The site on this target, a tetratricopeptide repeat-containing protein from Pseudomonadota, posed a mixed chemical problem. Its helices placed leucines and alanines beside carboxylates and amides, so a binder had to cover nonpolar surface without leaving buried polar groups unpaired.

Target sequence: MTFKSIARNSLVTSILALCTPVFAAEPTIHEVYVAAEAGRYDEAQSMMDQVLLAHPNSATAHFVEAELLAKQGKFAAARLSLATAEQLSPGLPKVKPDAVRKLKSLLASGTAVESGR

Starting nanobody (VHH): QVQLVESGGGLVQAGGSLRLSCAASGRTSSIYPTAWFRQAPGKEREFVAAVNRGGSTSYADSVKGRFTISRDNAKNTVFLQMNSLKPEDTAVYYCAALVKIPTGGSYTFSLYWGQGTQVTVSS

The predicted pose of the binder on its target:
Amino acid sequence: MTFKSIARNSLVTSILALCTPVFAAEPTIHEVYVAAEAGRYDEAQSMMDQVLLAHPNSATAHFVEAELLAKQGKFAAARLSLATAEQLSPGLPKVKPDAVRKLKSLLASGTAVESGR
Amino acid sequence: QVQLVESGGGLVQAGGSLRLSCAASGRTSSIYPTAWFRQAPGKEREFVAAVNRGGSTSYADSVKGRFTISRDNAKNTVFLQMNSLKPEDTAVYYCAALVKIPTGGSYTFSLYWGQGTQVTVSS
Repeated sequence: MTFKSIARNSLVTSILALCTPVFAAEPTIHEVYVAAEAGRYDEAQSMMDQVLLAHPNSATAHFVEAELLAKQGKFAAARLSLATAEQLSPGLPKVKPDAVRKLKSLLASGTAVESGR
Repeated sequence: QVQLVESGGGLVQAGGSLRLSCAASGRTSSIYPTAWFRQAPGKEREFVAAVNRGGSTSYADSVKGRFTISRDNAKNTVFLQMNSLKPEDTAVYYCAALVKIPTGGSYTFSLYWGQGTQVTVSS
């Protein structure tokens, strides 16, 4: 048992697991980063997909998706997610410029690797 | 104008298998990710599986190893292969997809749901 799984979770109030529906384990972007930094990409991707379904218009969420895809070497998909983030919030003012530049640099080098066939 | 239609549900005995299909009609070039959810009586809708634009798949812990999501892009169809079914898998299964909605010279996304298909697993 870990306190991290229940510390101030955003679960909508239900304490009766079988009778009161909650989106159990609605993940946060922080949890996505933690899993990704640990190299647990399957886990991170599962959480990221749920974040996107719950918050489809969050430019930050689409940016984090792009970062996660790029870390997995999925650069074409990462570019689509970055473009989506920029479409939703032009200039990405809520994302640090260094993070944007770092991602774009990774995608540029990844184009050579991904299409190096 | 996008519509999502689930099919393939039914009654099956525990340990059995079913294959669900979700066909998208209309303009579906904007779907990210495509997912299955389910809702059992008296419960809120819960995530089951997703396939994202990178081609990766993800699963709820309760179905991992038993269910497989896949996508046929040519047919605009998403599938859920459900093996080793248990009575607790009994639910209405819904497919869901993000659809691009033009808004004020740009676009946003809306989550579209199908009508659902009933899966009943008898013990």

All structures and changes in binding described here were computed, and none was measured at the bench. Numbering ran sequentially along each chain, without an antibody scheme. Every mutation was made in the binder, on the best design so far, called the parent.

The first mutant, S to G at position 106 with F to Y at position 109, was a large predicted regression from the parent. In CDR3, F109 had rested against target P56, T84 and L88, its backbone hydrogen-bonded to N57, while S106 only grazed target Q87. The mutant could not be placed reliably on the target. The added hydroxyl may have suited that patch poorly, or glycine may have loosened the loop.

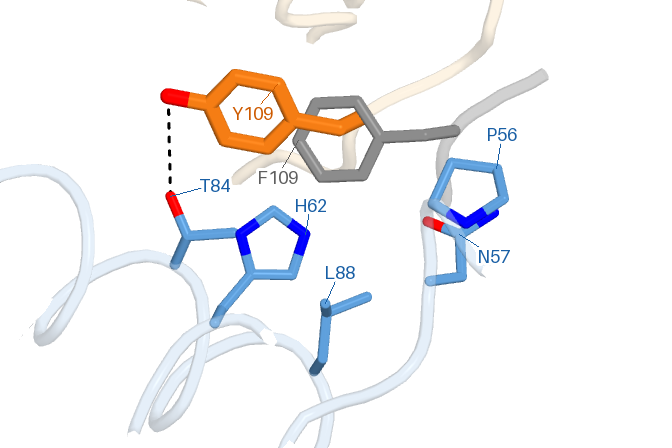
F to Y at position 109, with the old side chain gray, the new one orange, and target P56, N57, T84 and L88 blue. Only one of the repeated predictions is pictured each time, with dashes for its possible hydrogen bonds; the text follows the consensus of the predictions, so the two can differ.

S to A at position 58 with Y to K at position 59, both in CDR2, strongly disfavored predicted binding. S58 had touched target S46 and hydrogen-bonded to D49, whereas Y59 made little contact. No dependable complex emerged. Loss of the serine hydroxyl was a plausible cause, though the lysine could have contributed.

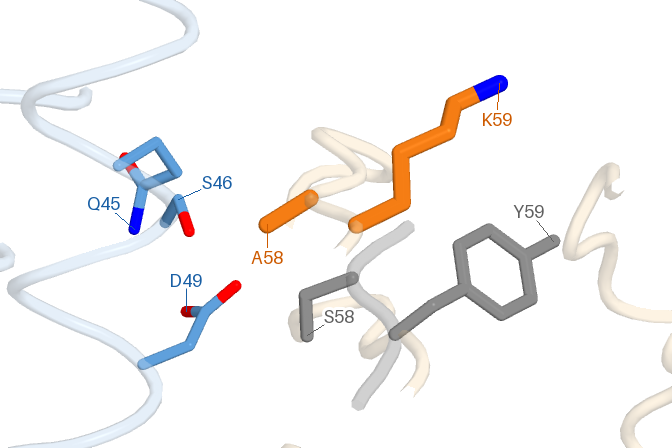
S to A at position 58 and Y to K at position 59, near target Q45, S46 and D49.

The F to L change at position 109 alone badly hurt predicted binding, leaving the binder's placement uncertain. Leucine kept the nonpolar character, so the ring's size and flat shape probably mattered against target P56, T84 and L88.

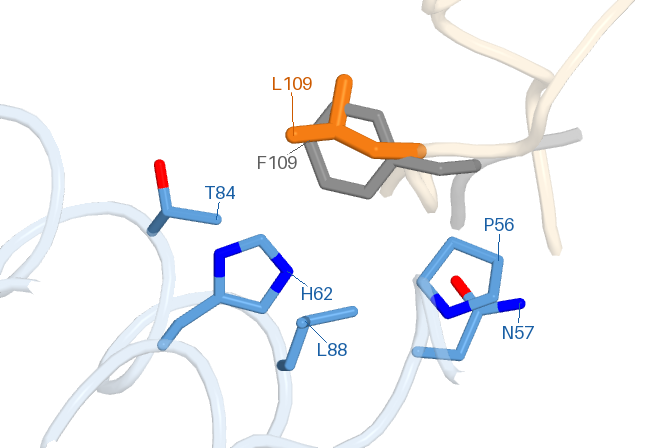
F to L at position 109, overlaid on the parent's pose beside target P56, T84 and L88.

When introduced into CDR2, N to F at position 52 severely impaired modelled binding. N52 had lain against target Q45 and hydrogen-bonded to D49. The mutant had no trustworthy pose, but a bulky ring unable to donate that bond seemed a poor neighbor for a carboxylate.

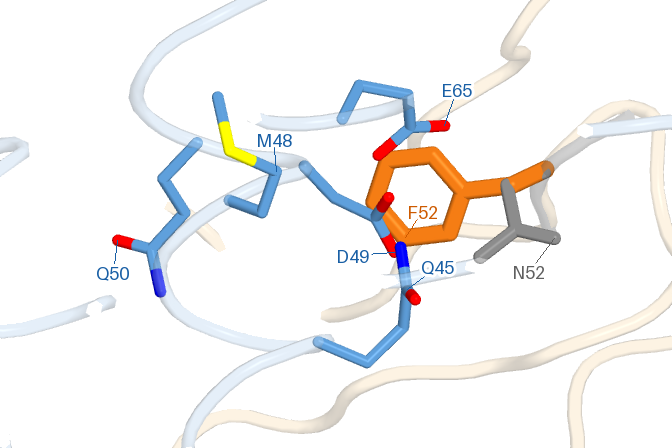
N to F at position 52, overlaid on the parent's pose beside target Q45 and D49.

A to G at position 50 with L to R at position 98 was a steep computed step down from the parent. A50 in CDR2 had touched target D49, and L98 in CDR3 had covered target L53 and P56. Putting charge on that nonpolar patch may have been costly, but without a reliable structure or separate mutants the cause stayed open.

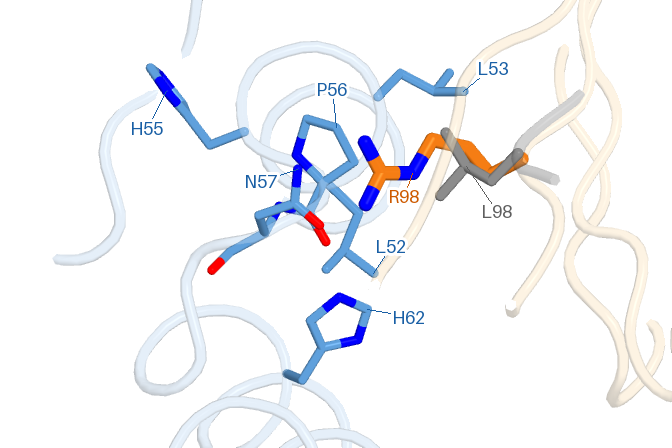
L to R at position 98, overlaid on the parent's pose beside target L53 and P56.

R to E at position 53 in CDR2 weighed heavily against predicted binding and left no convincing complex. R53 had stretched along target A77 and L80, hydrogen-bonding to S81, T84 and the L80 backbone. Shorter and oppositely charged, glutamate presumably could not replace it in that pose.

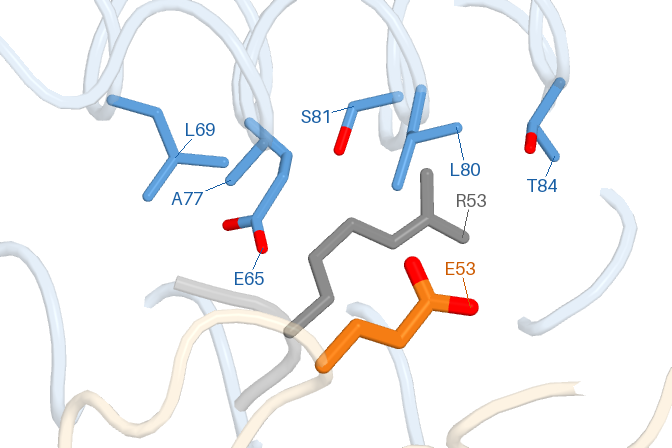
R to E at position 53, overlaid on the parent's pose beside target L80, S81 and T84.

Changing R to H at position 53 and T to S at position 108 also hurt predicted binding greatly, with no settled pose. Histidine probably lacked arginine's reach, while serine removed a methyl group from a CDR3 residue that had leaned on target N57.

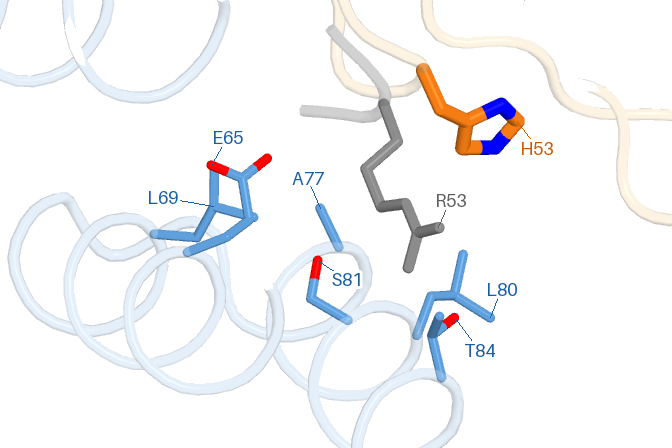
R to H at position 53, overlaid on the parent's pose beside target A77, L80 and S81.

Introduced together, G to D at position 54 and Y to V at position 107 sharply impaired computed binding. G54 had skimmed target L69, K74 and A77, and Y107 had rested on target Q87. The mutant's geometry was uncertain, and either a carboxylate near nonpolar side chains or the loss of the ring could have been responsible.

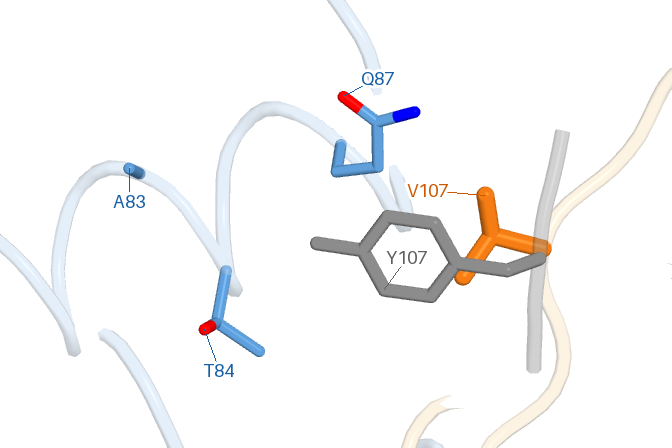
Y to V at position 107, overlaid on the parent's pose beside target T84 and Q87.

P to R at position 33 with G to F at position 54 was a large predicted improvement, and this mutant replaced the starting design as parent. In CDR1, P33 had sat against target D49, L52 and L53, whereas R33 formed salt bridges with target D49 and E65. In CDR2, F54 covered target A77 and L80. Charge pairing and nonpolar burial both made chemical sense, and neither could take sole credit.

The pose also shifted. Framework E44 gained contacts with target V22, F23 and the A24 backbone, while binder N52 left target Q45 and binder R53 lost its hydrogen bond to target S81.

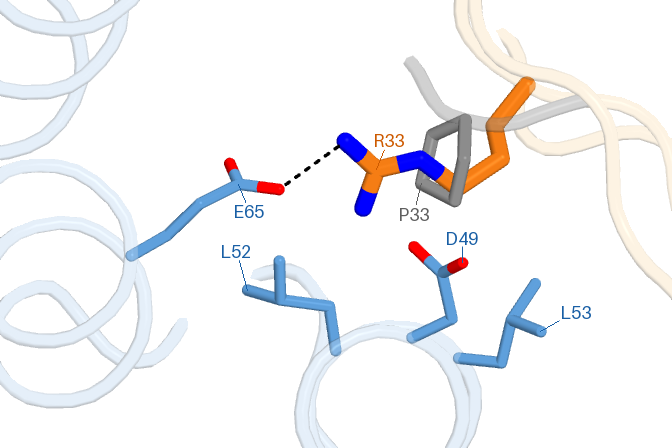
P to R at position 33, near target D49, L52, L53 and E65.

F to L at position 109, made in this new parent, disfavored predicted binding. L109 kept the backbone hydrogen bond to target N57 and the contact with P56, but lost the ring's contacts with H62 and T84. New contacts from binder Y32 to target L80 and binder F54 to target A76 apparently did not compensate.

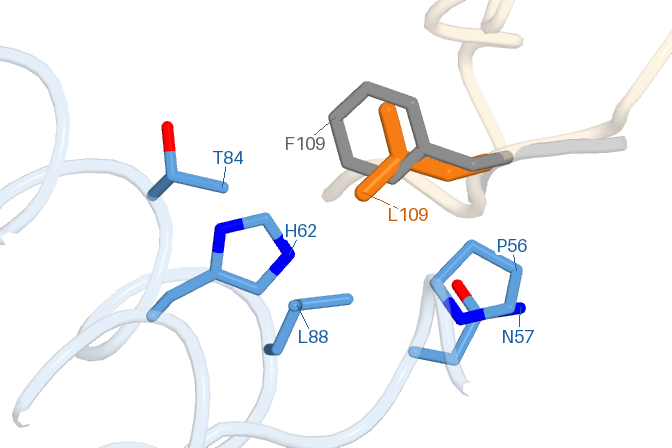
F to L at position 109, near target P56, N57, H62 and T84.

Changing Y to W at position 107 along with F to L at position 109 hurt modelled binding. Y107 had touched target Q87 and made a backbone hydrogen bond to it. W107 spread across target T84, Q87 and L88 without that bond, and framework R45 met target F23. L109 again missed target H62 and T84, and the larger ring nearby did not rescue it.

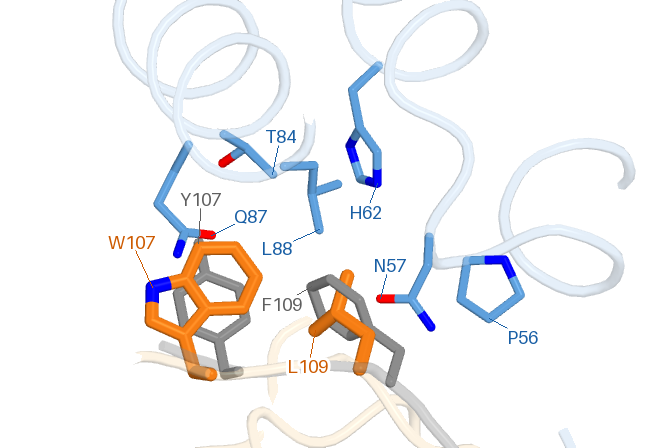
Y to W at position 107 and F to L at position 109, near target P56, H62, Q87 and L88.

When introduced into CDR2, F to G at position 54 with S to A at position 58 severely impaired predicted binding and gave no reliable pose. The mutant lacked both the ring over target A77 and L80 and the hydroxyl bonded to target D49, and the two losses could not be separated.

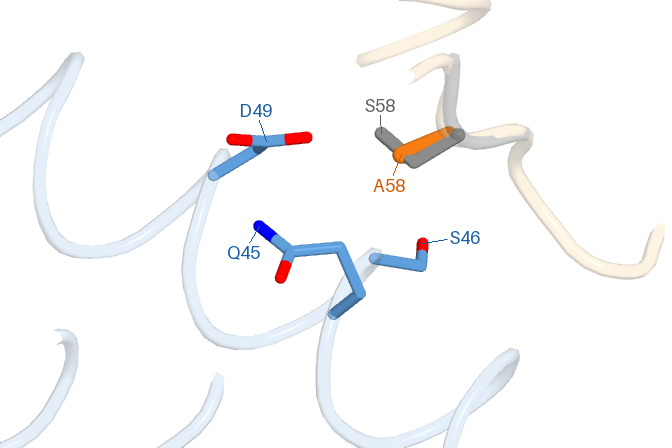
S to A at position 58, overlaid on the parent's pose beside target Q45, S46 and D49.

S to I at position 56 in CDR2 was a predicted improvement on the parent and was carried forward. Serine had held no stable contact, whereas isoleucine settled against target Q45. The gain probably came from covering the glutamine's methylene groups, since even a polar side chain offers some nonpolar surface.

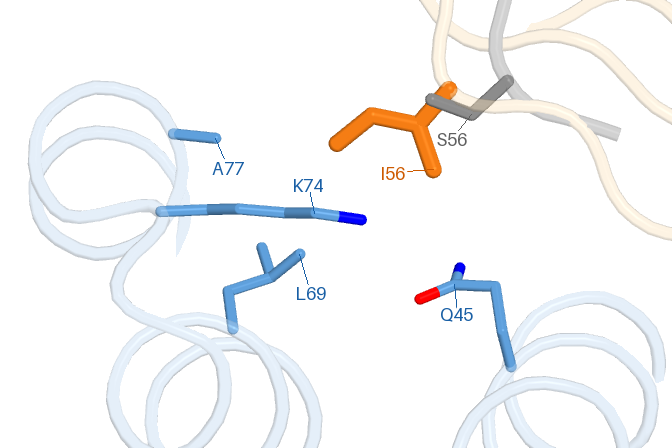
S to I at position 56, near target Q45, L69, K74 and A77.

Y to M at position 32 with F to R at position 54 had a roughly neutral influence on predicted binding and was not kept. M32 lost the tyrosine's contact with target L80. R54 gave up target A76 but still lay along A77 and L80, suggesting that its aliphatic stem could partly stand in for the ring.

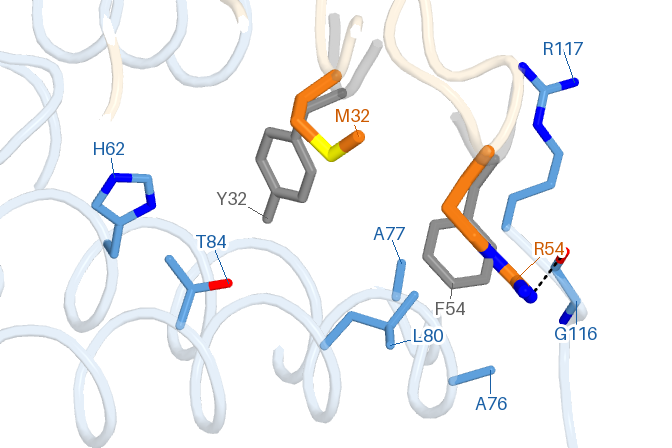
Y to M at position 32 and F to R at position 54, near target A76, A77 and L80.

Changing R to N at position 53 and Y to F at position 107 helped predicted binding, and both passed into the parent. By then R53 only brushed target L80, which may explain why it had become replaceable, and N53 made no lasting contact. F107 gave up tyrosine's hydrogen bond to target T84 but added L88 to its contacts with T84 and Q87. Binder T108 gained a hydrogen bond to target N57, while binder S106 lost one to target Q87. Better nonpolar packing was a plausible reason, although neither mutation was tested alone.

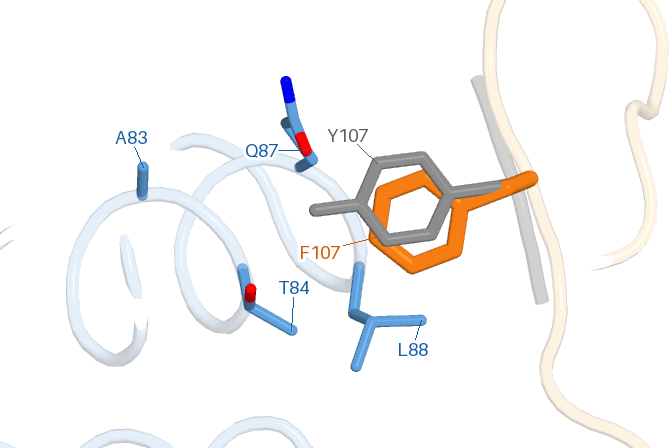
Y to F at position 107, near target T84, Q87 and L88.

When introduced alone, S to K at position 58 greatly impaired predicted binding. Lysine still touched target S46 but lost Q45 and the hydrogen bond to D49. Binder Y32 also lost target L80 and T84, and binder A50 lost target D49, though binder L98 gained target L53. Despite the nearby acid, this position seemed to need a short hydroxyl more than a positive charge.

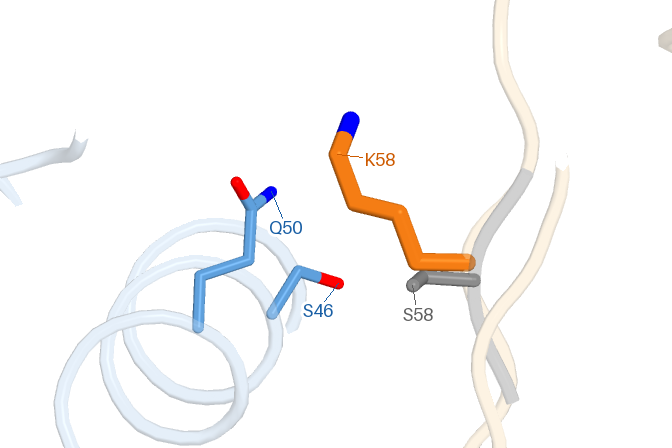
S to K at position 58, with the parent overlaid on the mutant's pose, near target S46 and Q50.

The best design overall carried R33, N53, F54, I56 and F107. Its interface was modelled with confidence, and its predicted binding was far better than that of the starting nanobody.

Final sequence: QVQLVESGGGLVQAGGSLRLSCAASGRTSSIYRTAWFRQAPGKEREFVAAVNNFGITSYADSVKGRFTISRDNAKNTVFLQMNSLKPEDTAVYYCAALVKIPTGGSFTFSLYWGQGTQVTVSS

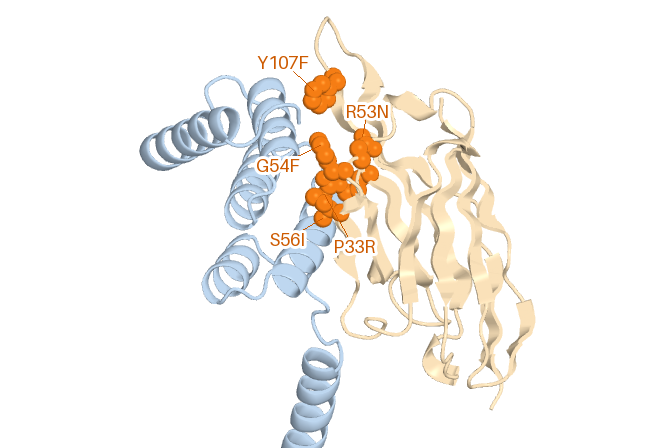
The whole final complex, with the target pale blue, the binder pale orange and side chains that differ from the start as orange spheres.

The predictions favored a binder that met the target's acids with well-placed partners: arginine at position 33 for target D49 and E65, and a small serine at position 58 for D49. Around these they favored nonpolar cover, with isoleucine at 56 against target Q45 and K74, a sizeable side chain at 54 over target A77 and L80, and phenylalanine at 107 along target T84, Q87 and L88. Positions 33, 54 and 107 were only ever changed alongside others, so their individual shares remained uncertain. Phenylalanine was preferred at 109, against target P56, H62 and T84, and the unmutated framework residues F37 and F47 covered target L53. The clearest things to avoid were leucine at 109, lysine at 58 and, in the starting pose, phenylalanine at 52 or glutamate at 53.